Designing a minibinder against bacterial acireductone dioxygenase

The target is a bacterial acireductone dioxygenase, an enzyme of the methionine salvage pathway. The starting design is a 63-residue minibinder with helical structure and four strands, and the modelling cannot place it reliably on the target. All structures and outcomes here are predictions, with no experiment behind them.

Target sequence: MSHLTVYLENDARRPELSTSDPDLMAGHLAHVGIMFERWTADTPLPASADGEAVLAAYAQPVEALKAARRFRAVDVVRVTPATEGVAALRAKFLDEHTHDEDEARFFVEGAGAFYIHLDRRVLRVVCEAGDLLSIPAGTPHWFDMGPRPRFTTIRFFTRPDGWIASPTGDTIAARFPLFEPATVDAA

Starting binder sequence: MSEEVRRLVERVVEVARRYGLDRLFLYISLNKTIEPERFEHPDFIIVAYSFGDQLIIYVKRKR

Predicted complex (target, then binder):
Amino acid sequence: MSHLTVYLENDARRPELSTSDPDLMAGHLAHVGIMFERWTADTPLPASADGEAVLAAYAQPVEALKAARRFRAVDVVRVTPATEGVAALRAKFLDEHTHDEDEARFFVEGAGAFYIHLDRRVLRVVCEAGDLLSIPAGTPHWFDMGPRPRFTTIRFFTRPDGWIASPTGDTIAARFPLFEPATVDAA
Amino acid sequence: MSEEVRRLVERVVEVARRYGLDRLFLYISLNKTIEPERFEHPDFIIVAYSFGDQLIIYVKRKR
């Protein structure tokens, strides 16, 4: 289930807010300049689907988003627990960083957690299938795919070289709860 | 929900409609906590809720 938890940056133990209501999530995130929208992601994808198959299956929303947001390029990221080097990949994304353009991502399968560090807060956004999230350029953040990730996202770019990550050097990510989807499912 | 908040929501929606806005939010200082509430509208998603000591009113045009 999509979920927003807001923490003060120096207090990862006591959230200021916790909600799974997508409209409350969108309102809170919009207040701090982060776009969050619910779209439809109900087209089944075979396990063997490649990036072209994913883009073909979601062509309508992809074209709509490209037109509405002036995106020039898209690609697909699919990760499963069988993906080689998953633990190393997870560790890489857990490092706080920025990009020099907006990070726009549409989840078509599975889930992941974005942690967005701004306004003296960390906003933990659990995204699931149907969620569209855009984090403004220059916003410090990190991403946790979980210990057994299974997700498919369509990423949107304004430049052909994609998102270039710049580490902040801040170790804040280690102070916040990890993403553990089995715990989310049990709730 | 107070009638004061309802009237404010109605005015915010009118601004969004009049100027063709896709999204609008208000961030207002208040002395009290207000439970989250949705407002029905054919053309907009509308939510009002408290965050800290402030009221947030979020209005977004339906797709």
């Amino acid at each position: 289930m999509s979920h927003l938890t807001v923490y003060l940056e120096n207090d990862a133990r006591r959230p200021e807010l916790s909600t799974s209501d997508p409209d409350l999530m969108a309102g809170h995130l919009a207040h701090v300049g982060i776009m969050f929208e619910r779209w439809t992601a109900d087209t089944p994808l075979p396990a063997s689907a490649d990036g072209e198959a994913v883009l073909a299956a979601y062509a309508q929303p992809v074209e709509a988003l490209k037109a509405a947001r002036r995106f020039r390029a898209v690609d697909v990221v699919r990760v499963t627990p069988a993906t080689e080097g998953v633990a190393a990949l997870r560790a890489k994304f857990l490092d706080e960083h920025t990009h020099d353009e907006d990070e726009a991502r549409f989840f078509v399968e599975g889930a992941g957690a974005f942690y967005i560090h701004l306004d003296r807060r960390v906003l933990r956004v659990v995204c699931e299938a149907g969620d569209l999230l855009s984090i403004p350029a220059g916003t410090p953040h990190w991403f946790d795919m979980g210990p057994r990730p299974r997700f498919t996202t369509i990423r949107f770019f304004t430049r052909p070289d994609g998102w270039i990550a710049s580490p902040t050097g801040d170790t804040i990510a280690a102070r916040f709860p990890l993403f553990e989807p089995a715990t989310v499912d049990a709730a | 929900m107070s009638e004061e908040v309802r009237r404010l929501v109605e005015r915010v929606v009118e601004v969004a409609r009049r100027y063709g806005l896709d999204r609008l939010f208000l961030y207002i200082s208040l002395n009290k906590t207000i439970e989250p509430e949705r407002f029905e509208h054919p053309d907009f998603i509308i939510v009002a809720y408290s965050f800290g000591d402030q009221l947030i009113i979020y209005v977004k045009r339906k797709r």

Each trial makes one or more replacements in the running best, initially the starting design, and is compared with it.

Trial 1. Binder Ser29, in the first strand, is changed to Pro, and the modelled interaction gets stronger. The binder now has a credible position on the target, yet Pro29 makes no lasting contact with it, so contacts do not explain the gain. Proline restricts the backbone and may help indirectly by settling the binder's shape. Pro29 joins the running best.

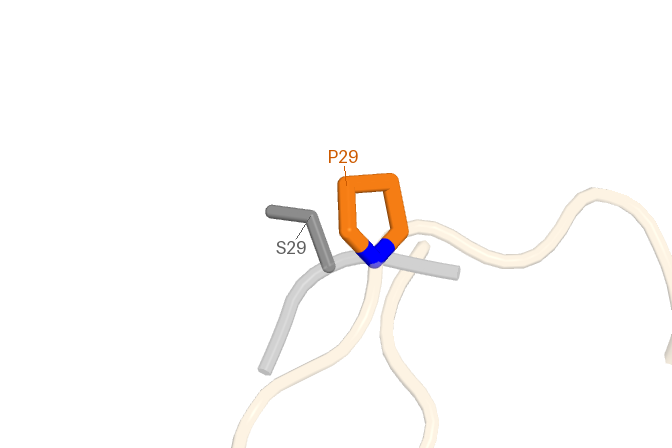
Binder Ser29 to Pro, with the old side chain in gray and the new one in orange; target residues are blue in the close-ups, but none is near enough to appear here. Here and below, any dashes link polar atoms that lie close in one sampled model; the text counts only contacts that most of the models share.

Trial 2. Replacing binder Tyr58, in the fourth strand, with Leu makes predicted affinity fall sharply. The tyrosine rests against Gly27 and Ala30 in a target helix, whereas the leucine variant cannot be placed reliably. Glycine and alanine leave an exposed, shallow patch on a helix, and leucine may lack the reach and shape to cover it. Tyr58 stays.

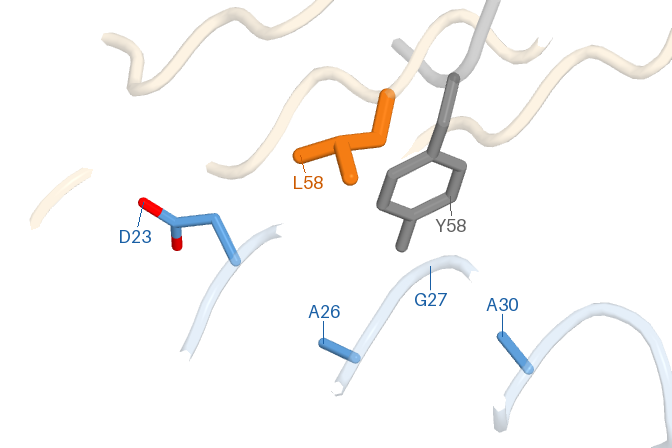
Binder Tyr58 to Leu, with target Asp23, Ala26, Gly27 and Ala30.

Trial 3. Three binder replacements come together, Ile28 to Val, Asp43 to Glu and Val47 to Ile, and the variant outperforms the running best in silico. Position 28, in the first strand, and position 43, in a loop, have no regular contact with the target before or after. Position 47, in the third strand, lies against target Asp23 and Leu24 in both versions, and binder Tyr49 gains a contact with target Leu17. Isoleucine's extra carbon could improve the fit, but no single replacement can be credited. All three are carried forward.

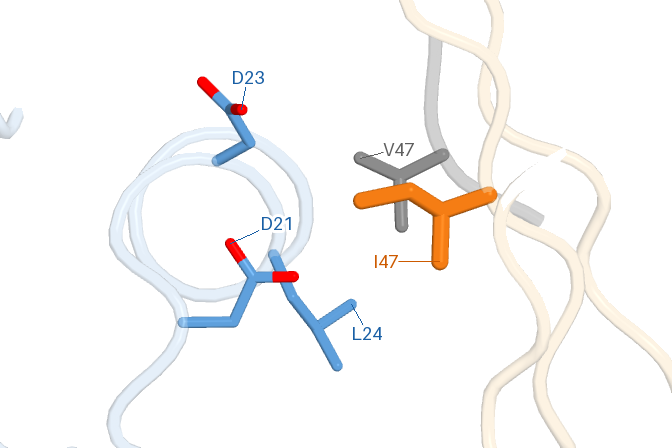
Binder Val47 to Ile, with target Asp21, Asp23 and Leu24.

Trial 4. For binder Ile45 to Asp, in the third strand, the predicted effect is strongly negative. Isoleucine sits against target Asp23, and with aspartate the binder has no dependable placement. The replacement removes nonpolar surface and would bring two negative charges together, either of which could account for the loss. Ile45 is retained.

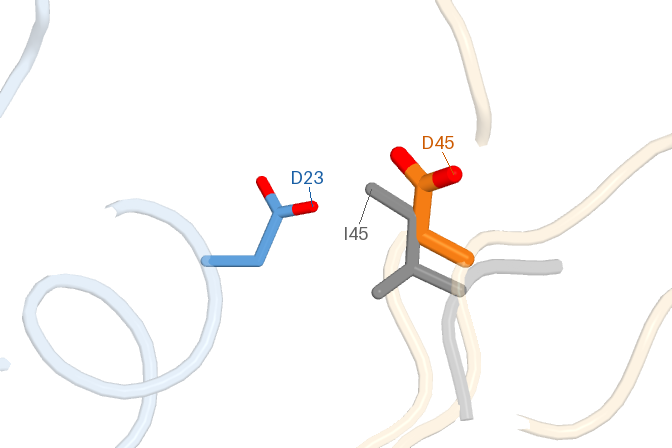
Binder Ile45 to Asp, with target Asp23.

Trial 5. When binder Arg38, in the second strand, becomes Tyr, the modelled interaction gets weaker. Arginine forms salt bridges with target Asp21 and Asp23 and also lies against Asp23. Tyrosine touches Asp21 and makes a hydrogen bond to it, but no longer engages Asp23. A neutral hydrogen bond appears to be an incomplete substitute for a positive charge shared between two acids. The running best keeps Arg38.

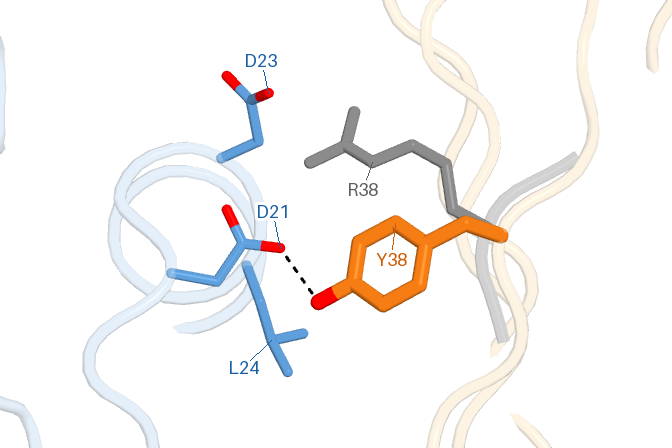
Binder Arg38 to Tyr, with target Asp21, Asp23 and Leu24.

Trial 6. The binder receives Tyr27 to Arg, Ile45 to Tyr and Gly52 to Ala, a combination predicted to be very harmful. Beforehand, Tyr27 in the first strand rests on target His31 and hydrogen-bonds to it, Ile45 meets target Asp23, and Gly52, in a loop, grazes target Glu16. Afterwards the binder's position is uncertain. A new charge, a bulkier ring and a less flexible loop are all plausible causes, and this trial cannot separate them. None of the three is kept.

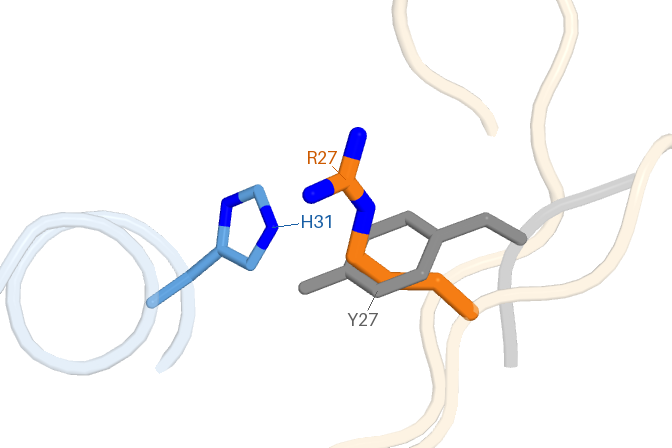
Binder Tyr27 to Arg, with target His31.

Trial 7. With binder Ile45 changed to Val, predicted affinity falls. Valine still touches target Asp23, so the list of partners offers no explanation. It is branched and nonpolar like isoleucine but one carbon smaller, which probably loosens the packing. Together with the aspartate result, this suggests that both size and nonpolar character matter here. Ile45 remains.

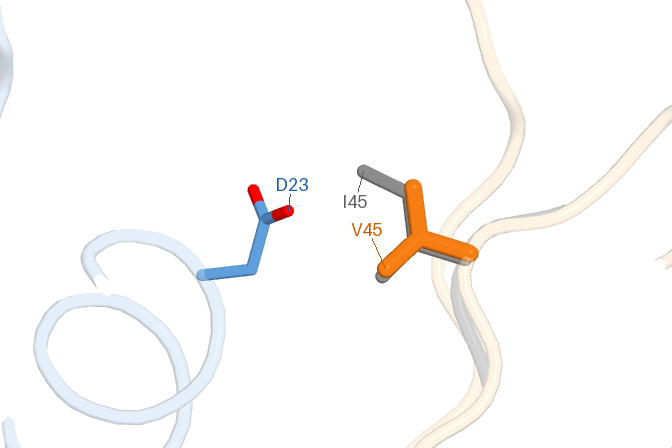
Binder Ile45 to Val, with target Asp23.

Trial 8. Binder Tyr49, in the third strand, is replaced by Gln, and the variant underperforms by a wide margin in silico. Tyrosine fits against target Leu17, Leu24 and His28 and forms a hydrogen bond with His28. The glutamine variant finds no reliable seat on the target. Glutamine can form hydrogen bonds too, but it probably cannot replace a broad ring against two leucines and a histidine. Tyr49 is kept.

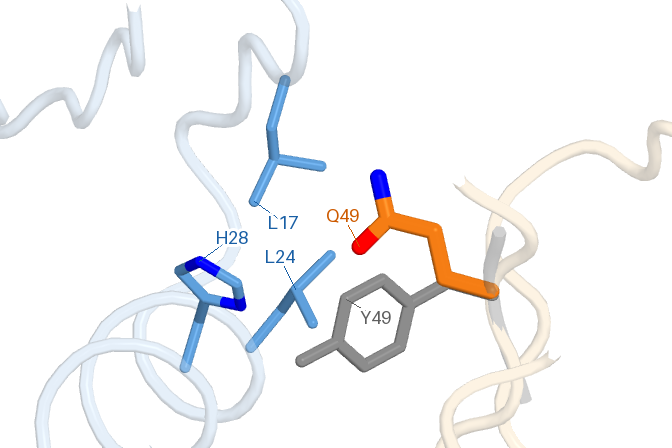
Binder Tyr49 to Gln, with the variant overlaid on the earlier design's pose and target Leu17, Leu24 and His28 shown.

Trial 9. Changing binder Arg38 to Met makes the modelled interaction much weaker. Methionine is long and flexible but cannot form arginine's salt bridges to target Asp21 and Asp23, and the binder loses its well-defined placement. The results at this position follow a chemical order: charged arginine does best, hydrogen-bonding tyrosine comes next, and nonpolar methionine does worst. The acidic pair seems to need a polar partner, ideally a positive one. Arg38 stays.

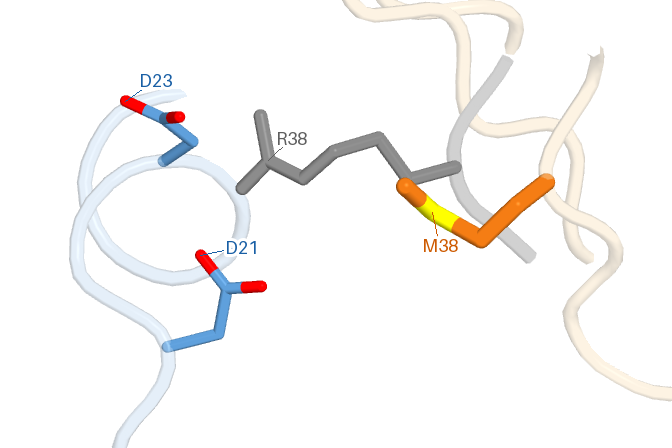
Binder Arg38 to Met, with target Asp21 and Asp23.

Trial 10. Binder Tyr58 to Asn has a large negative predicted effect. In the running best the tyrosine lies against target Gly27, and asparagine keeps that contact. Merely touching the same residue is evidently not enough, perhaps because a short amide covers much less of the helix than tyrosine does. The replacement is discarded.

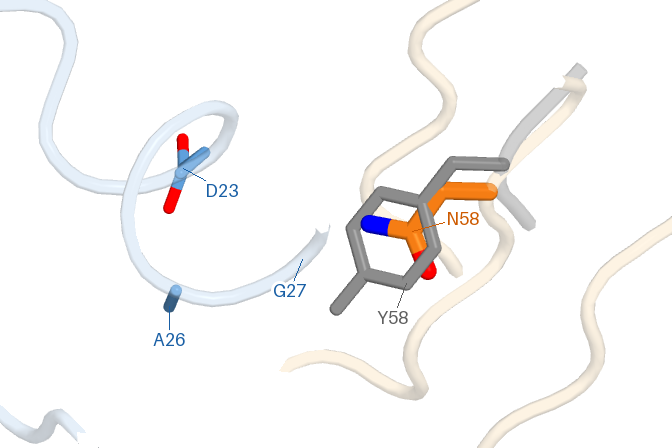
Binder Tyr58 to Asn, with target Asp23, Ala26 and Gly27.

Trial 11. Binder Tyr58 becomes Phe, and predicted affinity falls steeply. Phenylalanine still rests on target Gly27 and lacks only the hydroxyl, so an aromatic ring alone cannot explain the preference for tyrosine. No hydrogen bond from that hydroxyl to the target is seen, leaving its role unexplained. Since leucine, asparagine and phenylalanine all fare poorly, the position appears to need the ring and hydroxyl together. Tyr58 is retained.

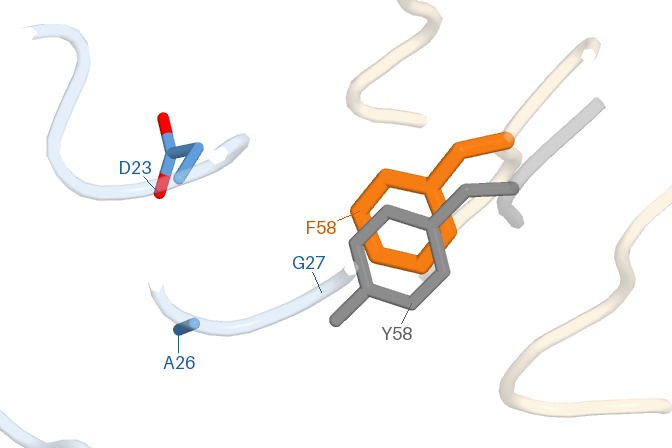
Binder Tyr58 to Phe, with target Asp23, Ala26 and Gly27.

Trial 12. The replacement of binder Gly52 with Lys is predicted to be very harmful. Glycine only brushes target Glu16, and although lysine might be expected to pair with that acid, the variant cannot be positioned with confidence. The loop may need glycine's small size or backbone freedom. That reading also fits the variant containing Ala52, though its other replacements prevent a firm conclusion. Gly52 stays.

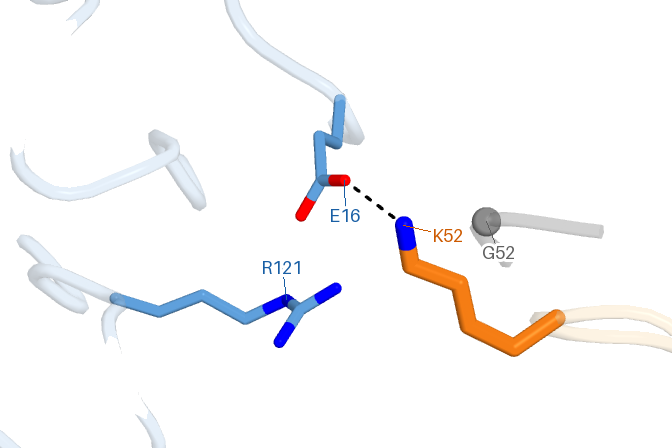
Binder Gly52 to Lys, with target Glu16 and Arg121.

Trial 13. With binder Tyr27 changed to Asp, predicted affinity rises. Tyrosine both lies against target His31 and hydrogen-bonds to it, while aspartate keeps the hydrogen bond without the packing. A carboxylate is a good acceptor for a histidine NH group, so the polar pairing may matter more than the ring. The poor showing of the variant containing Arg27 is consistent with this, but does not isolate that position. Asp27 enters the running best.

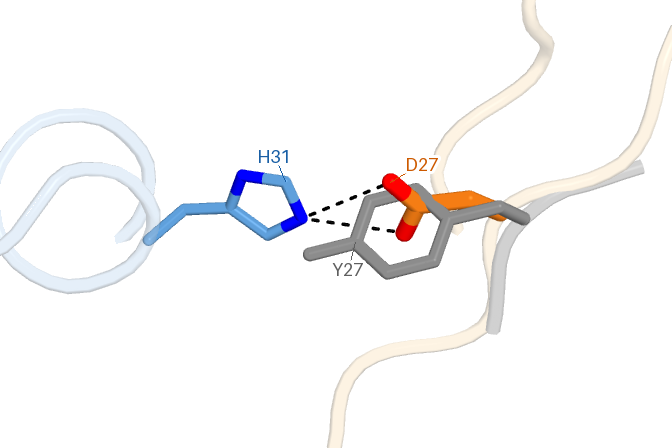
Binder Tyr27 to Asp, with target His31.

Trial 14. For binder Phe51 to Leu, in the third strand, the predicted effect is positive. Phenylalanine contacts target Val6, Glu16, His28 and Arg121, and leucine keeps all but His28. Meanwhile, the backbone of neighboring binder Gly52 gains a hydrogen bond to target Glu16. The smaller side chain may let the loop settle closer, trading a packing contact for a polar one. Leu51 is carried forward.

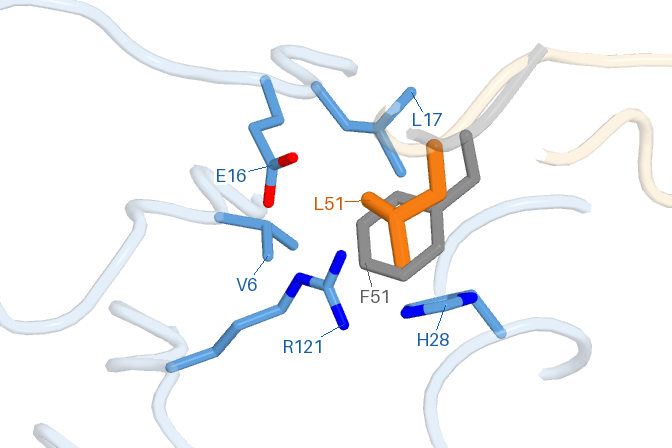
Binder Phe51 to Leu, with target Val6, Glu16, Leu17, His28 and Arg121.

Trial 15. Binder Val5 to Ile, in the first helix, is predicted to be harmless, with essentially no change in the modelled interaction. Neither side chain makes persistent contact with the target, which fits a neutral result for so conservative a replacement. The running best keeps Val5.

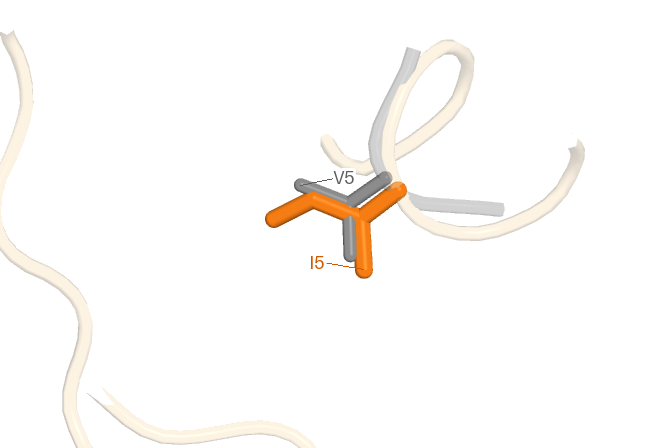
Binder Val5 to Ile, with no target residue near enough to be drawn.

The best design overall is the one from trial 14. It carries Tyr27 to Asp, Ile28 to Val, Ser29 to Pro, Asp43 to Glu, Val47 to Ile and Phe51 to Leu. It far outperforms the starting design in silico, and its interface is predicted with confidence.

Final binder sequence: MSEEVRRLVERVVEVARRYGLDRLFLDVPLNKTIEPERFEHPEFIIIAYSLGDQLIIYVKRKR

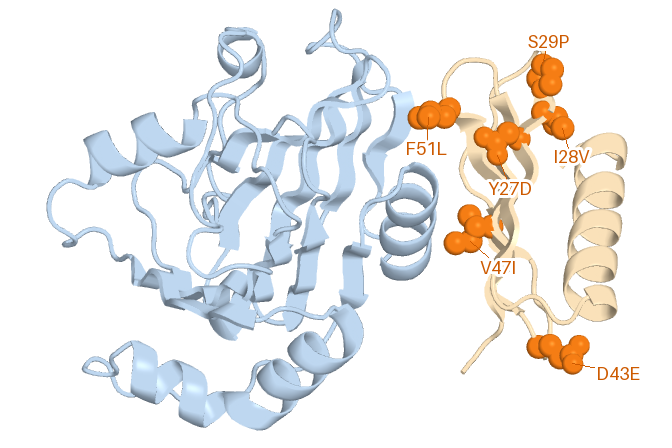
The whole final complex, with the target in pale blue, the binder in pale orange and the side chains that differ from the start as orange spheres.

Against this target, the predictions favor a binder whose strands cover the helical surface from Asp23 to His31 and reach the nearby strand residues Val6, Glu16, Leu17 and Arg121. For polar contacts, they favor positively charged Arg38 on the binder facing target Asp21 and Asp23, and the acceptor Asp27 facing target His31. For packing, they favor binder Tyr49 against target Leu17, Leu24 and His28, with a hydrogen bond to the last, and binder Tyr58, hydroxyl included, over target Gly27. Branched, nonpolar Ile45 suits the contact with target Asp23, and Ile47 beside it covers Asp23 and Leu24, although its benefit is not isolated.

At the other end of the site, the predictions favor medium-sized Leu51 on the binder, followed by Gly52, whose backbone bonds to target Glu16. They also favor binder Pro29, apparently for an indirect reason. Binder Phe25 touches target Gly27 and His31, binder Pro36 touches Leu24, and binder Ile56 touches His31, but alternatives at those positions are untested. The binder replacements to avoid, on these predictions, are those that remove the charge at 38, shrink or acidify 45, give up tyrosine at 49 or 58, or put a long side chain such as lysine at 52.